# Tracing nanobody mutations against a YdhG-like protein

The target was a YdhG-like domain-containing protein. Its binding site comprised tyrosine-rich strands, their neighbouring loops and part of a helix.

Target sequence: MAQQFDSVDEYIAQFPAEVQDVLQEVRRRCREAVPDSGEMISYGIPTVTLGGKYVVYFAGWAHHISVYPVPSGDDAFQSDIAPFRTGKGTLKFPLGKPVPYGLIGRTAALLAAERRAR

Starting nanobody: EVQLLESGGGEVQPGGSLRLSCAASGFPFFLGTNSWYRQAPGKQREWVSTINIEDDTKYAESVKGRFTISRDNAKNTLYLQMSSLRAEDTAVYYCAKTKNAQVPYYRKPSGIDYWGQGTLVTVKP

Predicted starting complex, target first:
């Protein structure tokens, strides 16, 4: 039927246990990086919000997790995310390799800064 | 409100090319799955191509190697570059989009949340 989820926990519960642990840590790092953030499911995937507006989305896939969108950032940031960038708006982090949670947190922080500047 | 507006249709000779565009508004364009469908006179609407949130693309067998789906998130626009056109490609082409970011496409039209009005492509005899 519908792929509707009422909460981020409900969304994460659909995955194998190992993937759930990864998604929970991604969730934690994004929320930590965005003080006073909220969260919801939007467009079928976990969404971290600030003042009711989206900041960052993340999602689980069969063999990776992804973070959307990609913030502008400086050259150092762009160099750090280059191995994970797929297309122009997606960071993909393979589940067969260590997930760089620190970089994900930096991504969320940059997106929050972009939200606040608006 | 979500709006999808196709353009770029027209008449073309066999073997020719056309580029269709679909301007989107009403939600963050990069989210969800974007597809092209087509409907020839007297036939059911059929899936042509899909590009998902991760820029993964898929094509119906009948158009592989001839059509290319792409998008420009800065312009909120979906494209279909059509080449080596044949009479069998004559149809109204529709832009289609889903709400859910992780439903990359739906083979049946009933799974689509938003449709454009369509643009007619005619490949001359």
């Amino acid at each position: 039927m519908a792929q509707q989820f009422d909460s981020v926990d409900e969304y994460i519960a659909q995955f194998p246990a190992e993937v759930q642990d990864v998604l929970q840590e991604v969730r934690r790092r994004c929320r930590e990086a965005v003080p006073d953030s909220g969260e919801m499911i939007s467009y079928g995937i976990p969404t971290v919000t600030l003042g009711g507006k989206y900041v960052v989305y993340f999602a689980g896939w069969a063999h990776h997790i992804s973070v959307y969108p990609v913030p502008s950032g400086d050259d150092a940031f762009q160099s750090d995310i280059a191995p994970f960038r797929t297309g122009k708006g997606t960071l993909k982090f393979p589940l067969g390799k260590p997930v760089p949670y620190g970089l994900i947190g930096r991504t969320a922080a940059l997106l929050a800064a972009e939200r606040r500047a608006r | 409100e979500v709006q999808l507006l196709e353009s770029g249709g027209g008449e073309v000779q066999p073997g020719g090319s056309l580029r269709l565009s679909c301007a989107a508004s009403g939600f963050p364009f990069f989210l969800g799955t974007n597809s092209w469908y087509r409907q020839a006179p007297g036939k059911q609407r059929e899936w042509v191509s899909t590009i998902n949130i991760e820029d993964d693309t898929k094509y119906a067998e009948s158009v592989k190697g001839r059509f290319t789906i792409s998008r420009d998130n800065a312009k909120n626009t979906l494209y279909l570059q059509m080449s080596s056109l044949r009479a069998e490609d004559t149809a109204v082409y529709y832009c289609a989009k889903t709400k859910n970011a992780q439903v990359p496409y739906y083979r049946k039209p009933s799974g689509i949340d938003y449709w454009g009005q369509g643009t007619l492509v005619t490949v001359k005899p």

All structures and binding outcomes described here were predicted by computer, not measured. Numbering runs sequentially along each chain, without an antibody scheme. Each candidate was made from the best design so far, called the template.

Initially, the nanobody's CDR1 loop lay against target tyrosines including Y43 and Y57, CDR2 reached target Y68 and K92, and CDR3 met target Y11, I45 and W61.

## Candidate 1: P28→E, A101→F, Q102→Y

Binder P28 rested on target Y43 and Y54, and A101 shared a backbone hydrogen bond with target Y43. Binder Q102 lay against target I45 and W61, hydrogen-bonding to Y11 and the G60 backbone. Replacing all three brought a large predicted loss. No reliable pose emerged, though the added rings may have crowded CDR3.

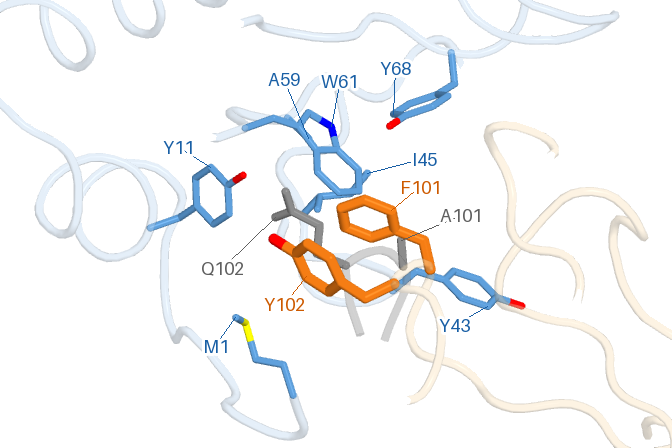
Q102→Y and A101→F near target Y11, Y43, I45 and W61, with old side chains gray, new ones orange and target residues blue. These views use one predicted model apiece and draw its polar contacts as dashes; the text follows the consensus of the predictions, so the two can differ.

## Candidate 2: F27→W, E54→W, N100→Q

Binder F27 touched target Y43, which N100 only grazed. Binder E54 hydrogen-bonded to target W61, H64, S66 and Y68 and formed a salt bridge with K92. Predicted affinity fell sharply, and the complex could not be modelled confidently. Losing the carboxylate's network was a plausible but unisolated cause.

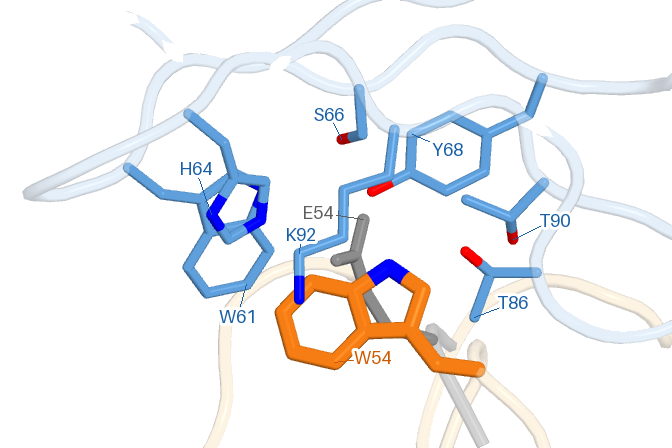
E54→W among target W61, H64, Y68 and K92.

## Candidate 3: G111→E

Binder G111, in CDR3, had no lasting contact with the target. The candidate was superior by the score and became the template. Glutamate made no steady contact either, so the contacts did not explain the gain.

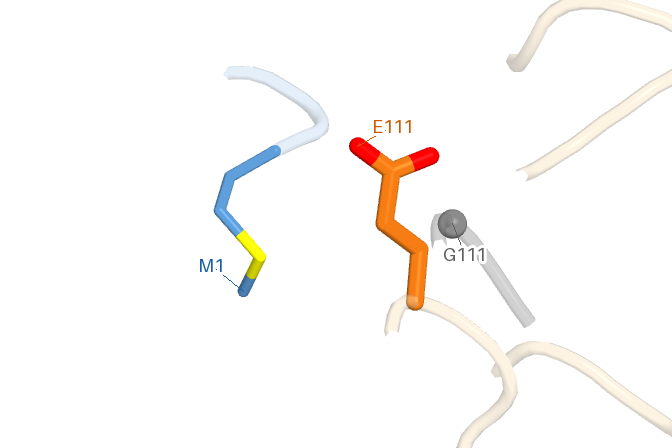
G111→E shown with target M1.

## Candidate 4: F30→Y, E54→N, Q102→W

Binder F30 nestled among target Y54, Y57, Y68 and P69, while binder E54 and Q102 supplied hydrogen bonds. Together these mutations were predicted to be very harmful, and gave no trustworthy pose. An added hydroxyl, a lost charge or a bulky indole could each have contributed.

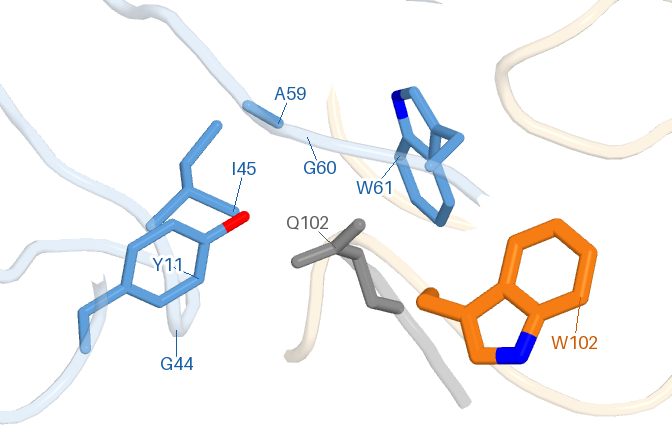
Q102→W near target Y11, I45, G60 and W61.

## Candidate 5: G32→Y

Binder G32, in CDR1, only brushed target Y43. With tyrosine there, predicted affinity fell. The new ring packed against target Y43, and binder N100 gained contact with target Y43 and G44. Added contact was therefore no guarantee of a gain; perhaps the loop benefited from glycine's backbone freedom.

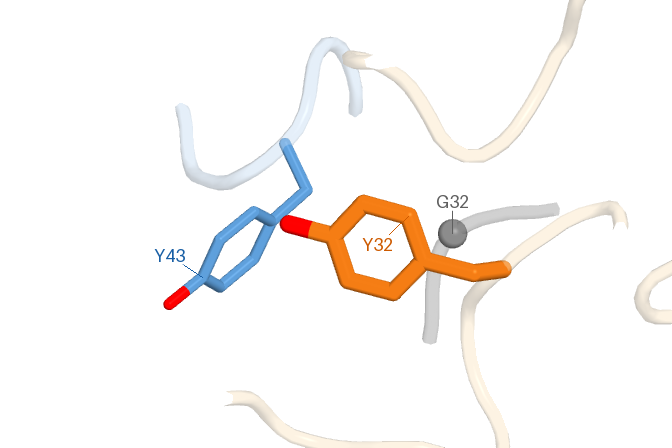
G32→Y beside target Y43.

## Candidate 6: Q102→L

Binder Q102 combined packing against target I45 and W61 with hydrogen bonds to Y11 and G60. This single mutation produced a large predicted loss. Leucine kept the packing but lost the bonds, and binder A101 shifted its packing from target I45 to Y43. The site apparently needed the amide, which can both donate and accept hydrogen bonds.

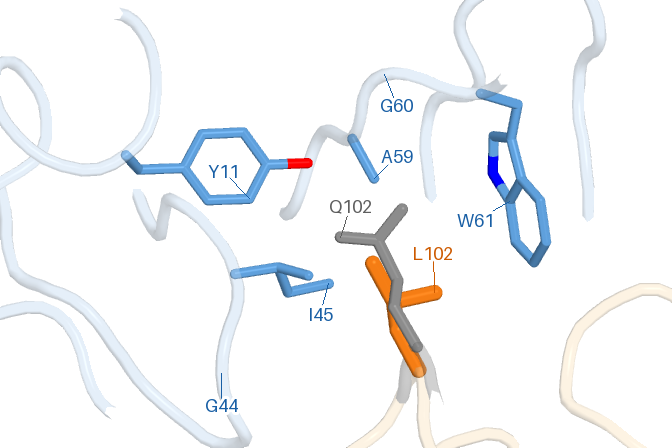
Q102→L among target Y11, I45, G60 and W61.

## Candidate 7: N100→G

In the template, binder N100 in CDR3 leaned on target A2. Removing its side chain was predicted to be harmless but no help, so the template stayed. Glycine merely skimmed target Y43, suggesting that the A2 contact was worth little.

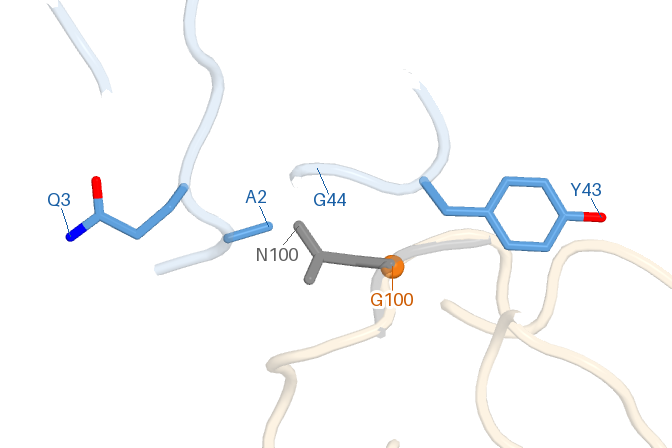
N100→G near target A2, Q3, Y43 and G44.

## Candidate 8: E54→S

Binder E54 linked CDR2 to target W61, H64, S66, Y68 and K92. The serine candidate was inferior by the score. Only the hydrogen bond to target Y68 survived at this position, probably because serine is short and uncharged. Binder D56 took up a salt bridge with target K92, which may have softened the loss.

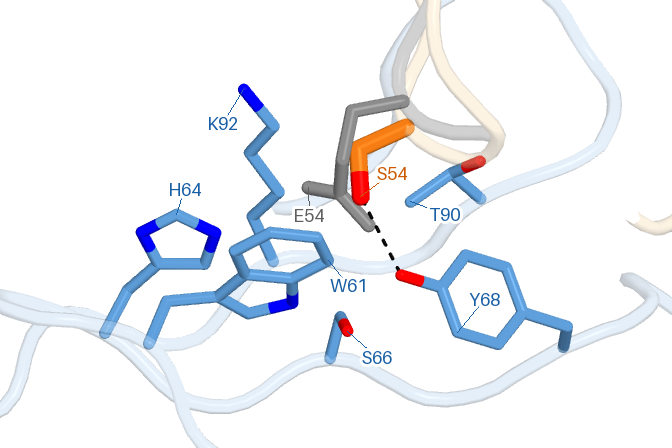
E54→S among target H64, S66, Y68 and K92.

## Candidate 9: F30→M

Binder F30 occupied the patch formed by target Y54, Y57, Y68 and P69. Predicted affinity was essentially unchanged, and the template kept phenylalanine. Methionine touched target Y68 and G89, so a flexible hydrophobic chain seemed able to stand in for the ring.

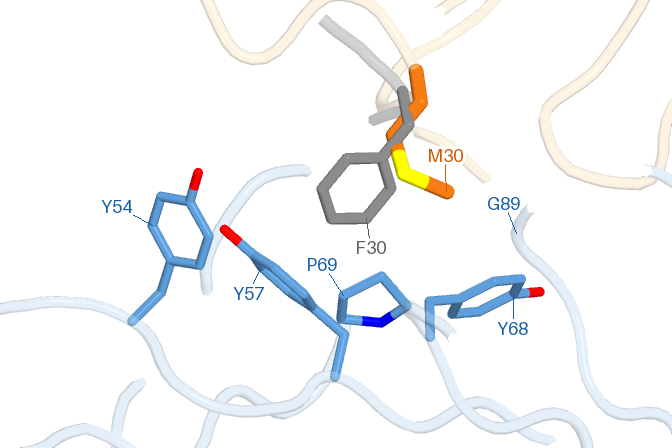
F30→M among target Y54, Y57, Y68, P69 and G89.

## Candidate 10: P28→A, F30→I, E54→V, V103→N

Binder P28 and F30 lay on target tyrosines, binder E54 held its polar network, and V103 touched target A2. The candidate was far inferior by the score, with no dependable pose. Valine could not have replaced the carboxylate's bonds, although the other mutations may have shared the blame.

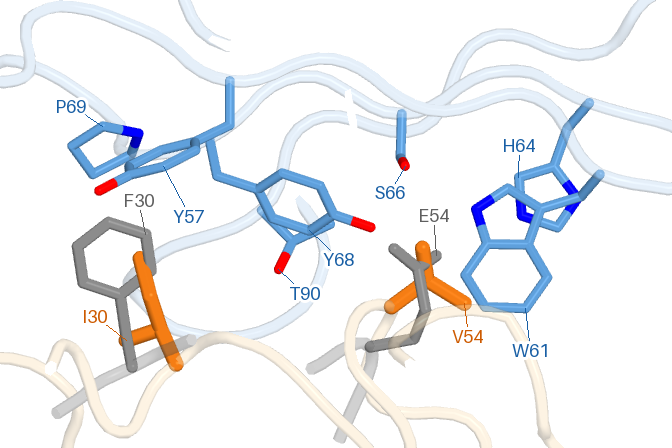
E54→V and F30→I near target Y57, W61, H64 and Y68.

## Candidate 11: E54→T

This mutation put a small hydroxyl-bearing residue in place of the binder glutamate paired with target K92. Predicted affinity fell steeply, and the binder could not be placed reliably. Like serine, threonine lacks the charge; its extra methyl group may also have fitted poorly, which would account for the larger loss.

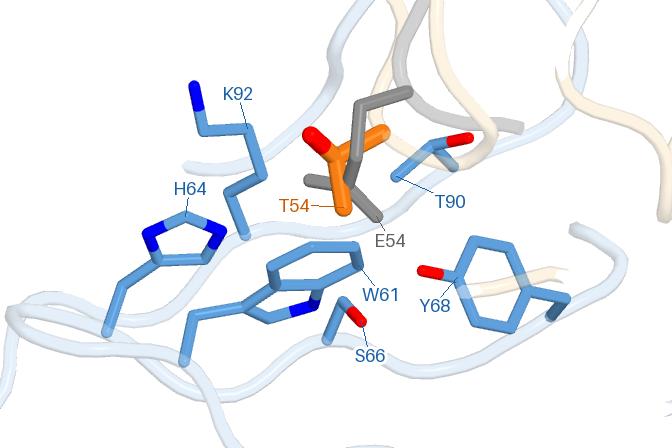
E54→T among target W61, H64, Y68 and K92.

## Candidate 12: P28→L, L31→G, I53→G, E111→A

Binder P28 touched target Y43 and Y54, L31 touched target Y43 and Y57, and I53 lay against target W61 and Y68. Binder E111 had no steady partner. A large predicted loss followed, without a credible pose. The glycines may have stripped away hydrophobic packing and loosened both loops.

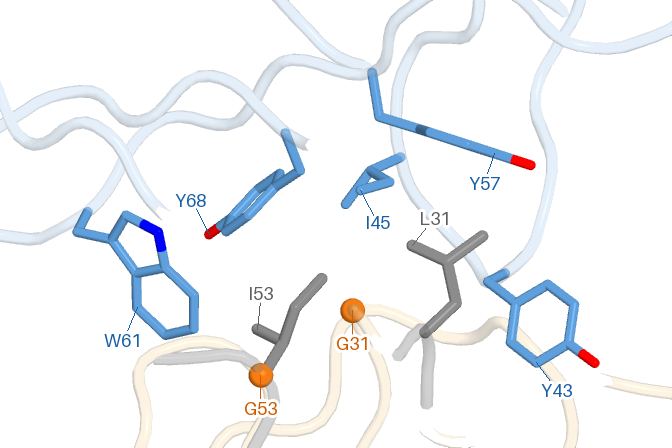
I53→G and L31→G laid onto the earlier design's pose, near target Y43, Y57, W61 and Y68.

## Candidate 13: P28→W, F30→M, N100→T, R107→I

Binder P28 and F30 covered the target's tyrosine patch, while N100 touched target A2 and R107 grazed it. The combination was predicted to be harmful. Binder W28 met target Y54 and P69 but left Y43, M30 met target P69 and G89, and the CDR3 replacements made little or no contact. Since F30→M alone had been neutral, the loss probably involved its companions.

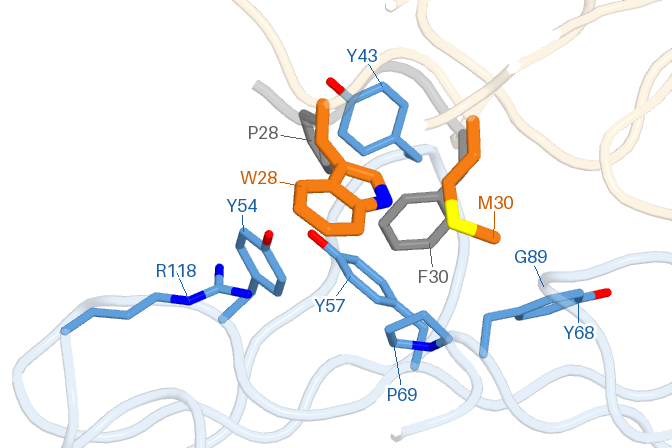
F30→M and P28→W near target Y43, Y54, P69 and G89.

## Candidate 14: T33→V, I53→P, T98→S

Binder I53 packed against target W61 and Y68 and hydrogen-bonded through its backbone to T90; neither binder threonine steadily touched the target. Predicted affinity rose, and all three mutations joined E111 in the template.

Binder P53 kept the target Y68 and T90 contacts but not W61. Binder L31 gained packing against target Y68 as E54 lost it, and N100 settled against target Y43. Proline may have stiffened CDR2 in a useful shape, but its effect was not separated from the others.

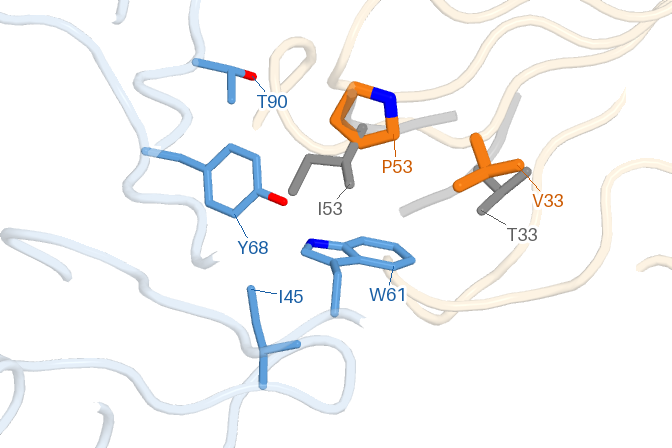
I53→P and T33→V shown with target I45, W61, Y68 and T90.

## Candidate 15: P28→T, L31→I, N34→M, E54→D

Binder P28 now touched only target Y43, L31 touched target Y43, Y57 and Y68, and N34 had no steady contact. Binder E54 retained its hydrogen bonds and salt bridge. The result was a predicted gain, and all four mutations were carried forward.

Binder T28 packed against target Y43, Y54 and Y57, hydrogen-bonding to Y57 and, through its backbone, to Y43. Unlike proline, threonine offers a hydroxyl and a backbone NH. Binder I31 added target I45. The shorter D54 traded the old hydrogen bonds for one to target T90 and packed against T86, but kept the K92 salt bridge. This suggested that charge mattered more than the exact network, although no single mutation could be credited.

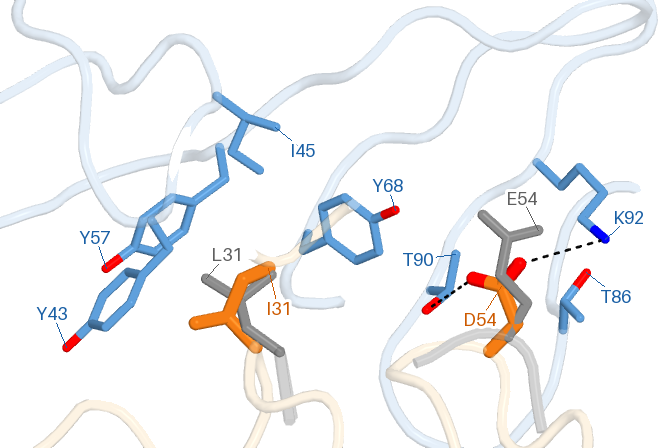
E54→D and L31→I near target I45, Y57, T86, T90 and K92.

## Candidate 16: I31→W, D54→E, A101→S, Q102→Y

Binder I31 sat among target Y43, I45, Y57 and Y68, and D54 paired with target K92. Binder A101 and Q102 both touched target I45 and made hydrogen bonds nearby. This set was predicted to be severely harmful and left the pose uncertain. Glutamate had served at position 54 before, so the large rings at 31 and 102 were likelier causes.

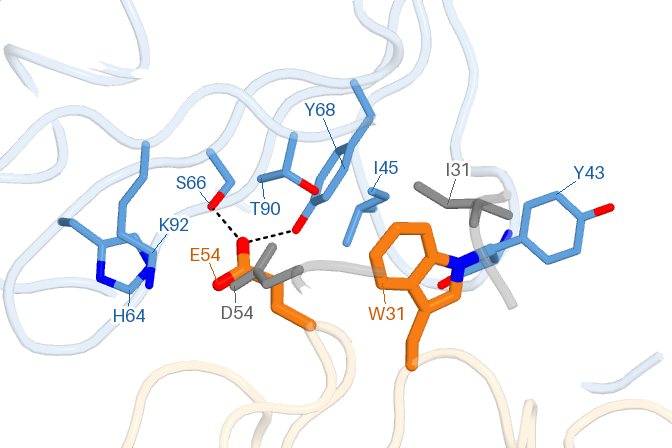
D54→E and I31→W near target Y43, I45, Y68 and K92.

## Candidate 17: K99→N

Binder K99, in CDR3, made only glancing contact with target M1, Q4 and Y43. Predicted affinity fell, and the template stood. Asparagine still grazed target Y43, but binder T28 lost its hydrogen bond to target Y57, and D54 exchanged target T86 and K92 for W61 and H64. The loss may thus have been indirect, arising from a shifted interface.

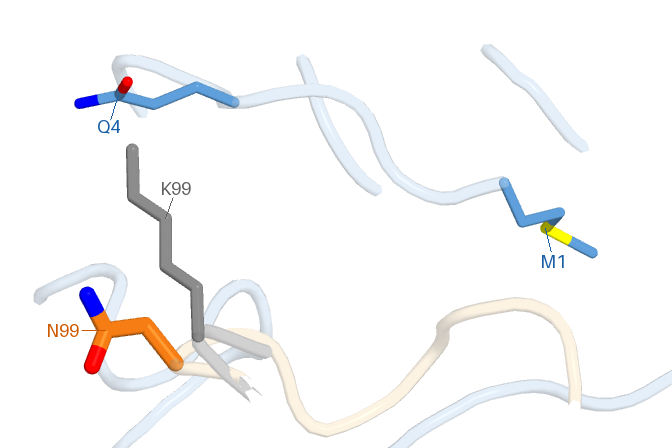
K99→N shown with target M1 and Q4.

## The resulting design

Candidate 15 was the best overall, far superior by the score to the start and with a confidently predicted interface. It carried P28→T, L31→I, T33→V, N34→M, I53→P, E54→D, T98→S and G111→E.

Final nanobody: EVQLLESGGGEVQPGGSLRLSCAASGFTFFIGVMSWYRQAPGKQREWVSTINPDDDTKYAESVKGRFTISRDNAKNTLYLQMSSLRAEDTAVYYCAKSKNAQVPYYRKPSEIDYWGQGTLVTVKP

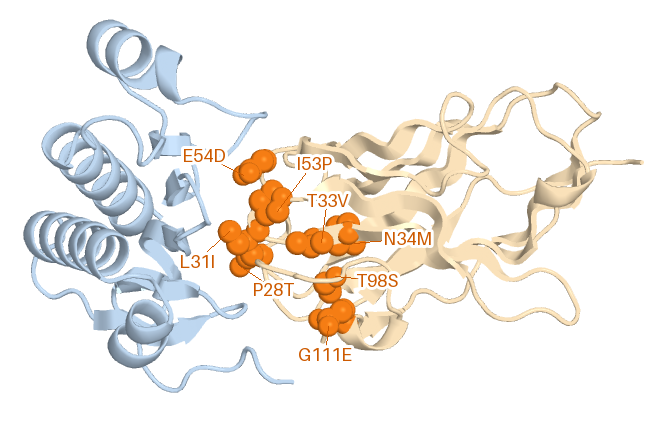
The final complex, with the target pale blue, the binder pale orange and side chains that differ from the start as orange spheres.

## What this target wanted from a binder

In CDR1, the predictions favored hydrophobic cover for the target's tyrosines: F27, phenylalanine or methionine at 30, and isoleucine or leucine at 31, with T28 adding hydrogen bonds. In CDR2, they favored proline or isoleucine at 53 against target Y68 and an acidic residue at 54 facing target K92; binder D55 also bonded to the target K88 backbone. In CDR3, they favored keeping A101 paired with the target Y43 backbone and the Q102 amide bonded to target Y11 and G60.

The predictions argued against uncharged residues at binder position 54, leucine at 102, tyrosine at 32 and asparagine at 99. Large rings at 28, 31, 101 or 102 and glycines at 31 and 53 also looked unfavorable, though they were tested only alongside other mutations.